Substitutions in a nanobody against a DUF2344 protein

The target is a DUF2344 domain-containing protein from Chloroflexota, possibly a single domain of it: MPSAVLCLWHPTHLRRPAPRQPRRNLEVPRSENPEAQGRSQSGGRGVRLRLTFAKQGALRYTGHLDVQRIWERTVRRAGLPLAYTHGFRPRPKIQLASALPLGFASRAEIVDVWLEEDLSPDEALRARLQENAPPGLEILRLERVDDRAPALQNQLRAAEYEVTLLDAPPEPELDRRVRAVLEAGSLPRTRRGKTYDLRPLIESLRLLPPDAQGRPRLAMRLAAREGATGRPDEVLAALSIPLHAARVERVGLIFEPQINTEEHG

The starting nanobody, numbered sequentially along its chain: QVQLQESGGGLVQSGGSLRLSCAASRNNSDIYIIGWYRQAPGNQRELVASISSKGTTLYVDSVKGRFTISRDIAENTVYLQMNSLNPEDTAVYYCKGSIYTSDRYEYYWGKGTQVTVSS

Modelled complex:
């Protein structure tokens, strides 16, 4: 590679999905301890940033832990003072709102990142982060969040999806299947040896206008609480549609209402 | 190896200006991010401003509007123009260069230059 800087985000720089057990070669900074500087967050010098991002293209095939690693590398490559936990093994302070199943695209992923310095969430910061992100990761929004706000994953209530069907039944049959699912009193399913009822996990299900290529589409809103999570592949199975005949995109994350007087950013 | 050398520090009255320079070795084209950091006595080093190889600039809020980071590619030098200085800006200022290879992230620090702002 003639210049190491310009090629770092080629897909070969990311762990390929074939290894399931991470083997991490520690990349060692020459002179800086990655632990947060001694300016405590109680001193009001840091910022908690919330980023909304898309996960598209080949990036769809990176797992949850890989996405966390991608964000750590993106922030550090951007030259930003990423905060780390205290203790023997400092960990980067990065929290994803929800895991995205392998193979799904998204335009609604959310991550919180803590920095040691208060940087305004403006276009300059978005551009600096974006130029250091891998292909398929698109930063859509940045905002400041109160450092004491609850963790996003604990507040998640539902997720919204759009599904494009690559080999769909004729539209009248698809419409009948959608209505049948919605009208069912229960939809028993077995997953990993556990039986559960899918029906109450489906908050909404409807046909959308076809895409530009005439392919049918569905909109789903599915519960996403701990212990009560609807999965698009199970809804598709209830519609007698195999997952390999569908492309799934997460388009929204819906959170519990907070105490409405949350601190202003 | 990349070598970074800061210059331009000194003593200045409150409200005054200084321009810091960070000169890099002949391979400066490999440095992706160049940043200015500062360390006051008893404190950790903290970011002040940075500039990427693509020219994007970032500033911490405490220096926005007063400090300007810029890059002269032909001279392999990054500047920090510091205006409206106050005593809280007193620190040793360090230049840091960051390089990414395919599997490696490397930092290089300069030796620092003292900035002292008297009241």

Every structure and every effect on binding described here comes from computation, not experiment.

Q: The binder's Ser50, in CDR2, hydrogen-bonds to the target's Arg128. What does S50Y do?

A: It is predicted to be strongly deleterious, and no reliable pose emerges. Tyrosine keeps a hydroxyl, but its ring probably cannot fit where serine sits.

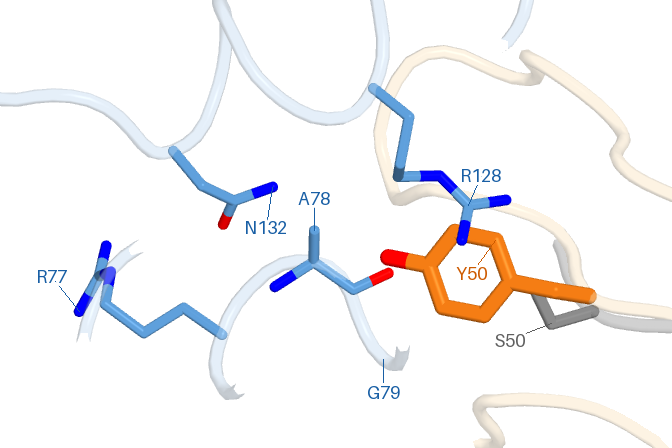
S50Y overlaid on the parent pose near Arg128, with the old side chain gray, the new one orange and target residues blue. Only one of the repeated predictions is pictured each time, with dashes for its possible hydrogen bonds; the text goes by what most predictions agree on, which may be fewer bonds.

Q: Nearby, the binder's Ser52 rests against the target's Arg128 and hydrogen-bonds to Glu131. How does S52Y fare?

A: This too is predicted to be very damaging, leaving the complex uncertain. The ring likely crowds the target's helix and moves the hydroxyl away from Glu131.

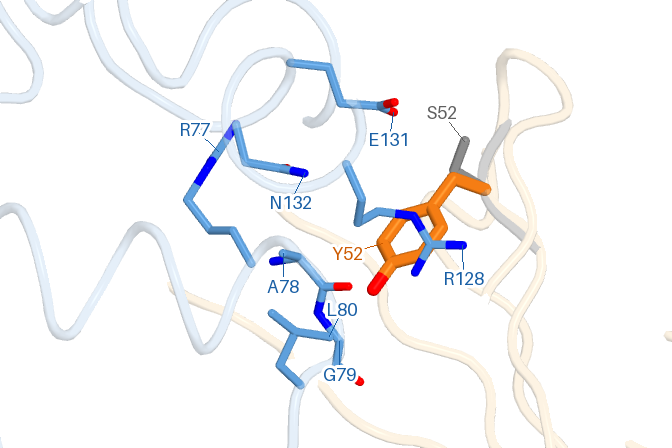
S52Y overlaid on the parent pose, with the target's Arg128, Glu131 and Asn132.

Q: What about S50T, which adds just a methyl group to the serine bonded to the target's Arg128?

A: The prediction is again strongly deleterious, with no dependable pose. Together with the tyrosine result, this suggests that position 50 has no room beyond serine.

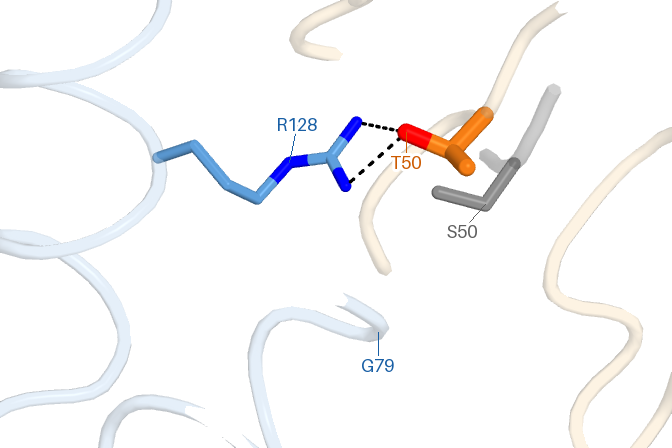
S50T beside the target's Gly79 and Arg128.

Q: The binder's Asp30, in CDR1, has no lasting target contact, while Tyr100, in CDR3, leans on the target's Arg77. What follows from D30T with Y100W?

A: The pair is predicted to be highly damaging, and the binder cannot be placed with confidence. Tryptophan may be too bulky, or Asp30 may support its loop; this step cannot separate the two.

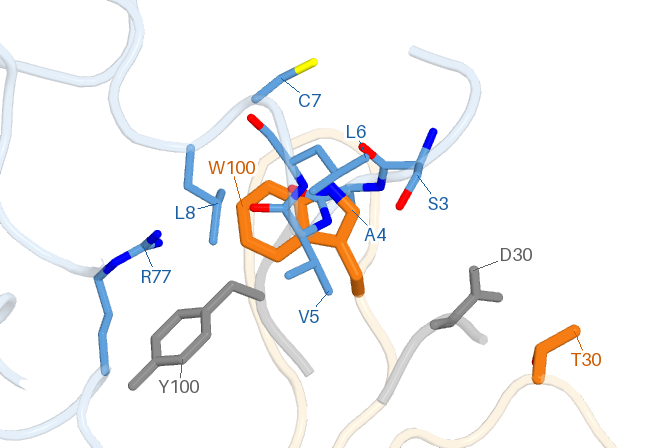
Y100W and D30T overlaid on the parent pose, with the target's Arg77 and Ser3 through Leu8.

Q: In CDR2, Thr57 only grazes the target's Ala124 and Arg128, while Leu58 lies against Ala124, Leu125 and Arg128. What happens with T57W and L58R together?

A: They are predicted to be severely deleterious, yielding no trustworthy pose. A positive charge beside Arg128 and a greasy patch is a plausible cause, but the large tryptophan could equally be responsible.

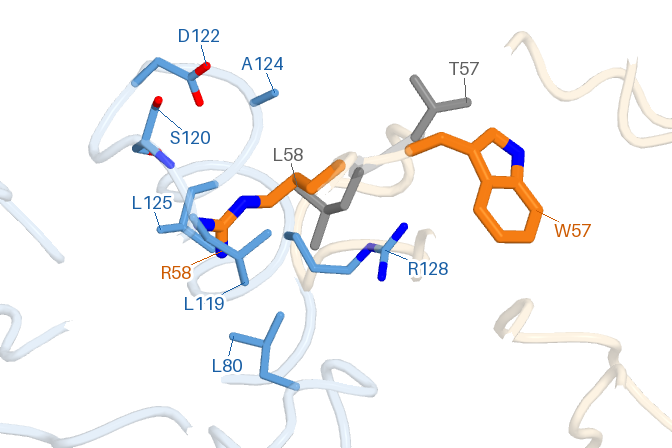
L58R and T57W overlaid on the parent pose, near the target's Ala124, Leu125 and Arg128.

Q: The binder's Tyr105, in CDR3, rests on the target's Arg76. What is the effect of Y105E?

A: It is predicted to be beneficial, and the variant becomes the parent sequence. In a shifted pose, Glu105 still lies against Arg76 and adds a salt bridge to it. Opposite charge appears to suit this arginine better than a ring does.

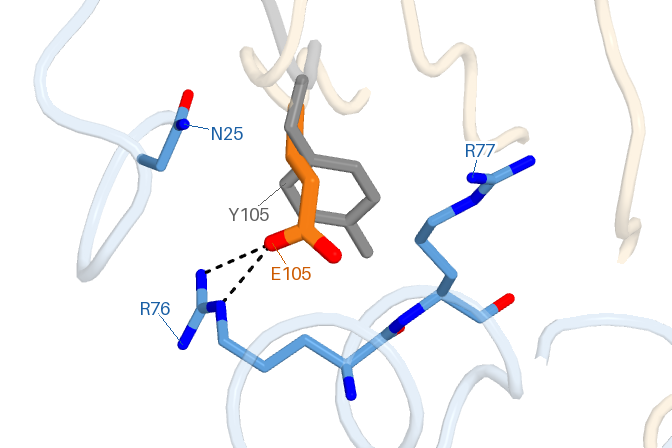
Y105E with the target's Arg76 and Arg77, the earlier binder overlaid on the new pose.

Q: The binder's Ile33, in CDR1, presses on the target's Ala78 and Arg128. Does its isomer, in I33L, behave differently?

A: The substitution is predicted to be strongly advantageous and joins the parent sequence. Leu33 only brushes the target's Arg77, Ala78, Gly79 and Arg128. The pose moves: framework Val60 gains contact with the target's Glu117, and Asp61 pairs backbones with Asp118, while the binder's Tyr32, Ser52 and Glu105 lose some packing. Moving the side chain's branch may let the binder settle better, though the contacts do not fully explain the gain.

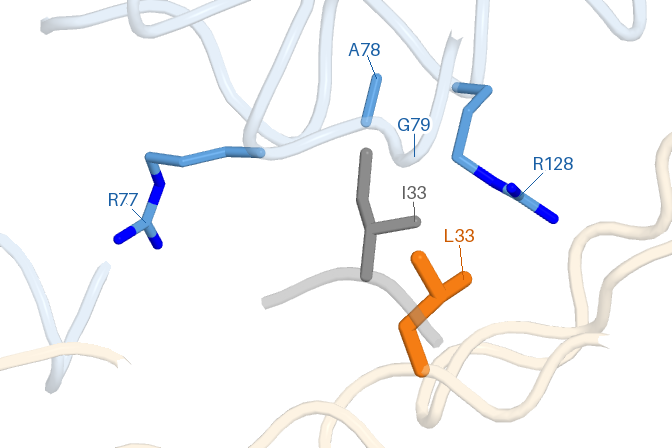
I33L among the target's Arg77, Ala78, Gly79 and Arg128.

Q: The binder's Leu58 now touches the target's Leu119, Leu125 and Arg128. How does L58F compare?

A: It is predicted to be very damaging. Phe58 additionally reaches the target's Leu80 and Ala124, but the binder shifts. Despite new framework contacts, Ser50 loses its backbone hydrogen bond with Arg128, and Ser52 and Lys54 let go of Glu131. The ring seems to gain packing at the expense of CDR2's polar contacts.

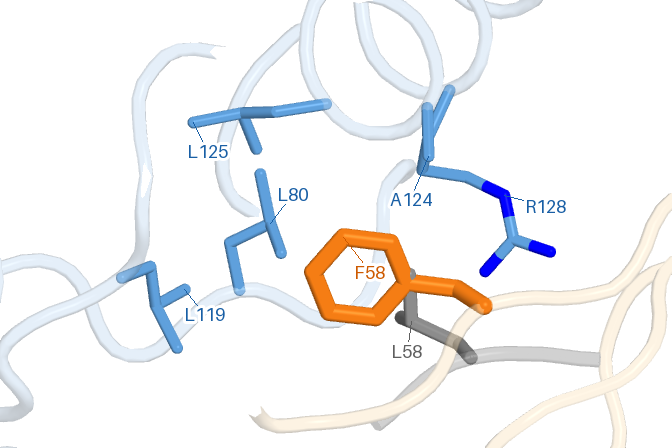
L58F with the target's Leu80, Leu119, Ala124, Leu125 and Arg128.

Q: The binder's Ile51, in CDR2, scarcely meets the target's Arg128. What does I51D bring?

A: The predicted effect is strongly deleterious, with no convincing pose. So faint a contact explains little. This position usually faces into a nanobody's fold, where a charge may be costly.

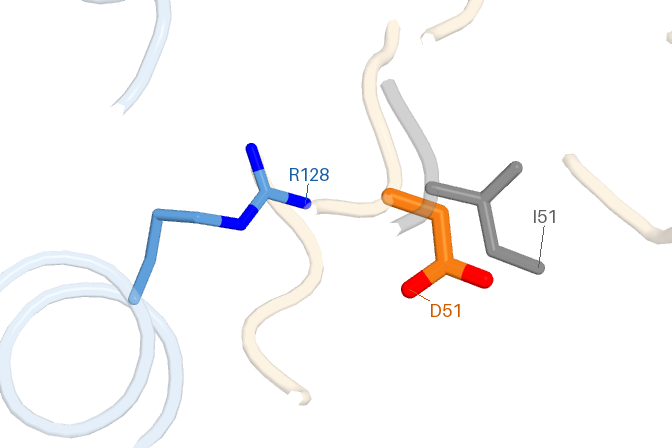
I51D overlaid on the parent pose beside the target's Arg128.

Q: And I51Q, at the same marginal contact with the target's Arg128?

A: This one is predicted to be neutral and is not carried forward. Gln51 remains peripheral, while a pose shift brings the binder's Ser52 against Arg128 and Thr56 against Ala127 and Arg128. Aspartate's difficulty is therefore probably its charge or short shape, rather than polarity itself.

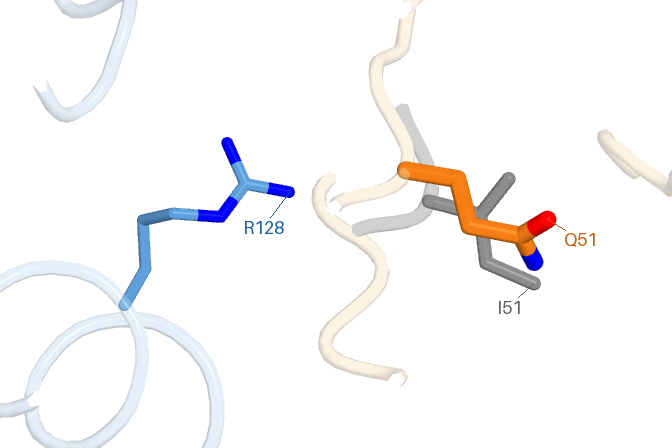
I51Q beside the target's Arg128.

Q: The binder's Leu58 contacts the target's Leu119, Leu125 and Arg128, and Tyr100 both packs against and hydrogen-bonds to Arg77. What comes of L58I with Y100F?

A: The combination is predicted to be advantageous, and both enter the parent sequence. Ile58 keeps Leu125 and Arg128 but leaves Leu119; Phe100 stays on Arg77 without the hydrogen bond. As the pose adjusts, the binder's Tyr32 gains hydrogen bonds to the target's Glu131 and Asn132. These may account for the benefit, but neither substitution can be credited alone.

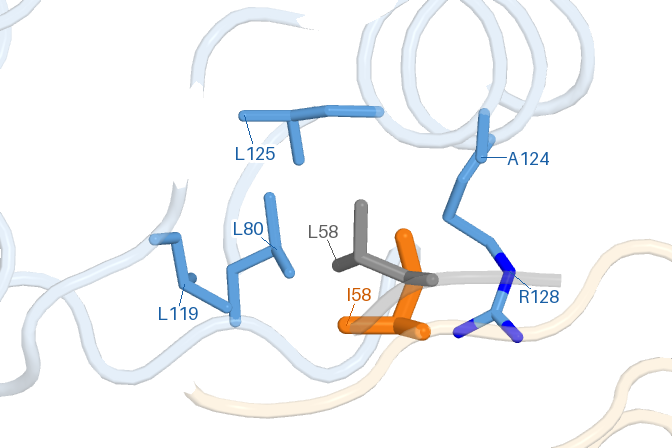
L58I with the target's Leu119, Leu125 and Arg128.

Q: That Tyr32, in CDR1, both rests on and hydrogen-bonds to the target's Glu131 and Asn132. What does Y32N do?

A: It is predicted to be highly deleterious, and the pose becomes unreliable. Asparagine can form hydrogen bonds, but presumably lacks the ring's reach and packing surface.

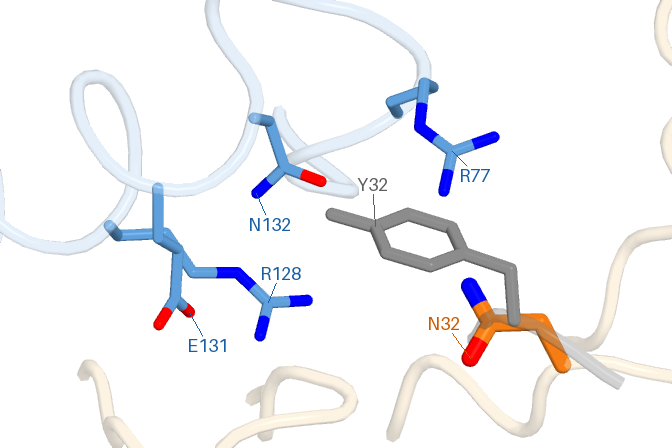
Y32N near the target's Glu131 and Asn132.

Q: The binder's Glu105 now forms salt bridges with the target's Arg76 and Arg77. How does E105W fare?

A: The substitution is predicted to be severely damaging, with no credible complex. Tryptophan can stack on arginine but cannot balance its charge, which fits the earlier preference for glutamate over tyrosine.

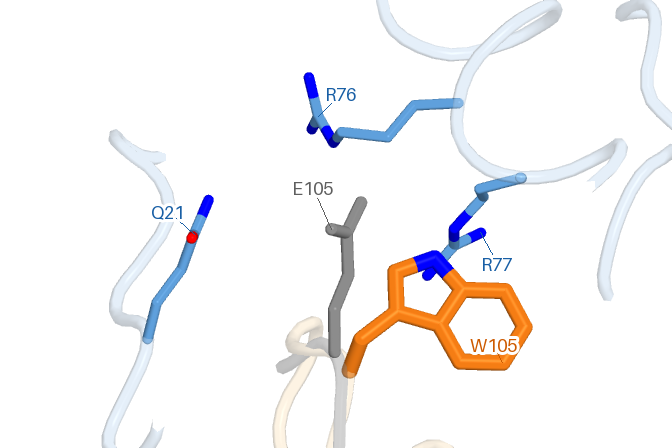
E105W overlaid on the parent pose, with the target's Arg76 and Arg77.

Q: What about Y32Q, which offers a longer amide in place of the tyrosine bound to the target's Glu131 and Asn132?

A: It is predicted to be strongly deleterious. Gln32 holds no steady target contact, and the binder moves. Ile58 and CDR3 pick up contacts, but Thr56 leaves the target's Ala127, Val60 leaves Glu117, and Asp61 loses its backbone pairing with Asp118. Both amide results suggest that the tyrosine ring helps fix the whole pose.

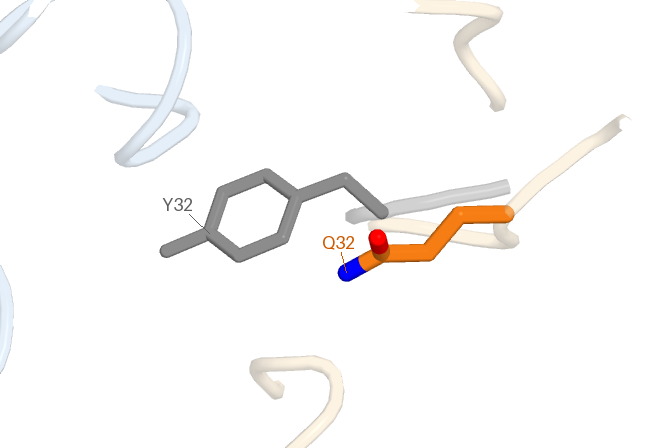
Y32Q, with the earlier binder overlaid on the new pose and no target residue near enough to draw.

The best design carries I33L, L58I, Y100F and Y105E, and is predicted to bind far better than the start, with a confidently modelled interface: QVQLQESGGGLVQSGGSLRLSCAASRNNSDIYLIGWYRQAPGNQRELVASISSKGTTIYVDSVKGRFTISRDIAENTVYLQMNSLNPEDTAVYYCKGSIFTSDREEYYWGKGTQVTVSS

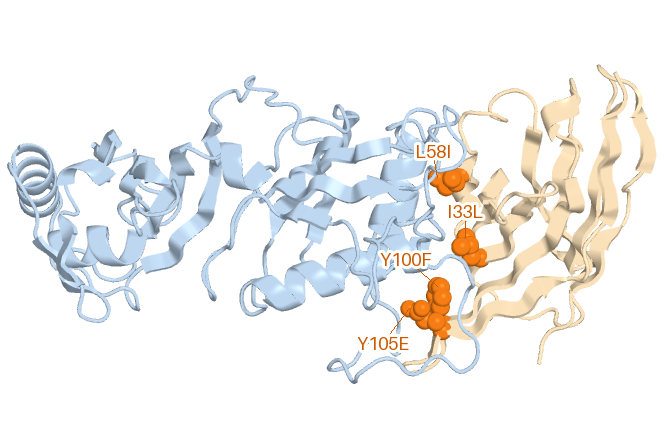
The whole final complex, with the target pale blue, the binder pale orange and the substituted side chains as orange spheres.

What the predictions favor centers on the target's helix bearing Arg128, Glu131 and Asn132. The binder meets it with small hydroxyl side chains at Ser50, Ser52 and Thr56, and with Tyr32's ring and hydroxyl. Leucine is preferred to isoleucine at binder position 33, and a medium aliphatic residue at 58 suits the target's Leu125 and Arg128.

The target's Arg76 and Arg77 favor an acid at binder position 105, with Phe100 lying against Arg77. The framework also contributes, though no step tests it: Val60 rests on the target's Glu117 and Leu119, Asp61 bonds to Asp118, Ser120 and Arg144, and Lys64 pairs with Asp122.

The predictions argue against enlarging Ser50, placing rings at binder positions 52, 58 or 105, putting aspartate at 51, and trading Tyr32 for an amide. Extra contact at one position seems a poor bargain when it disturbs the hydrogen bonds around the target's Arg128 and Glu131.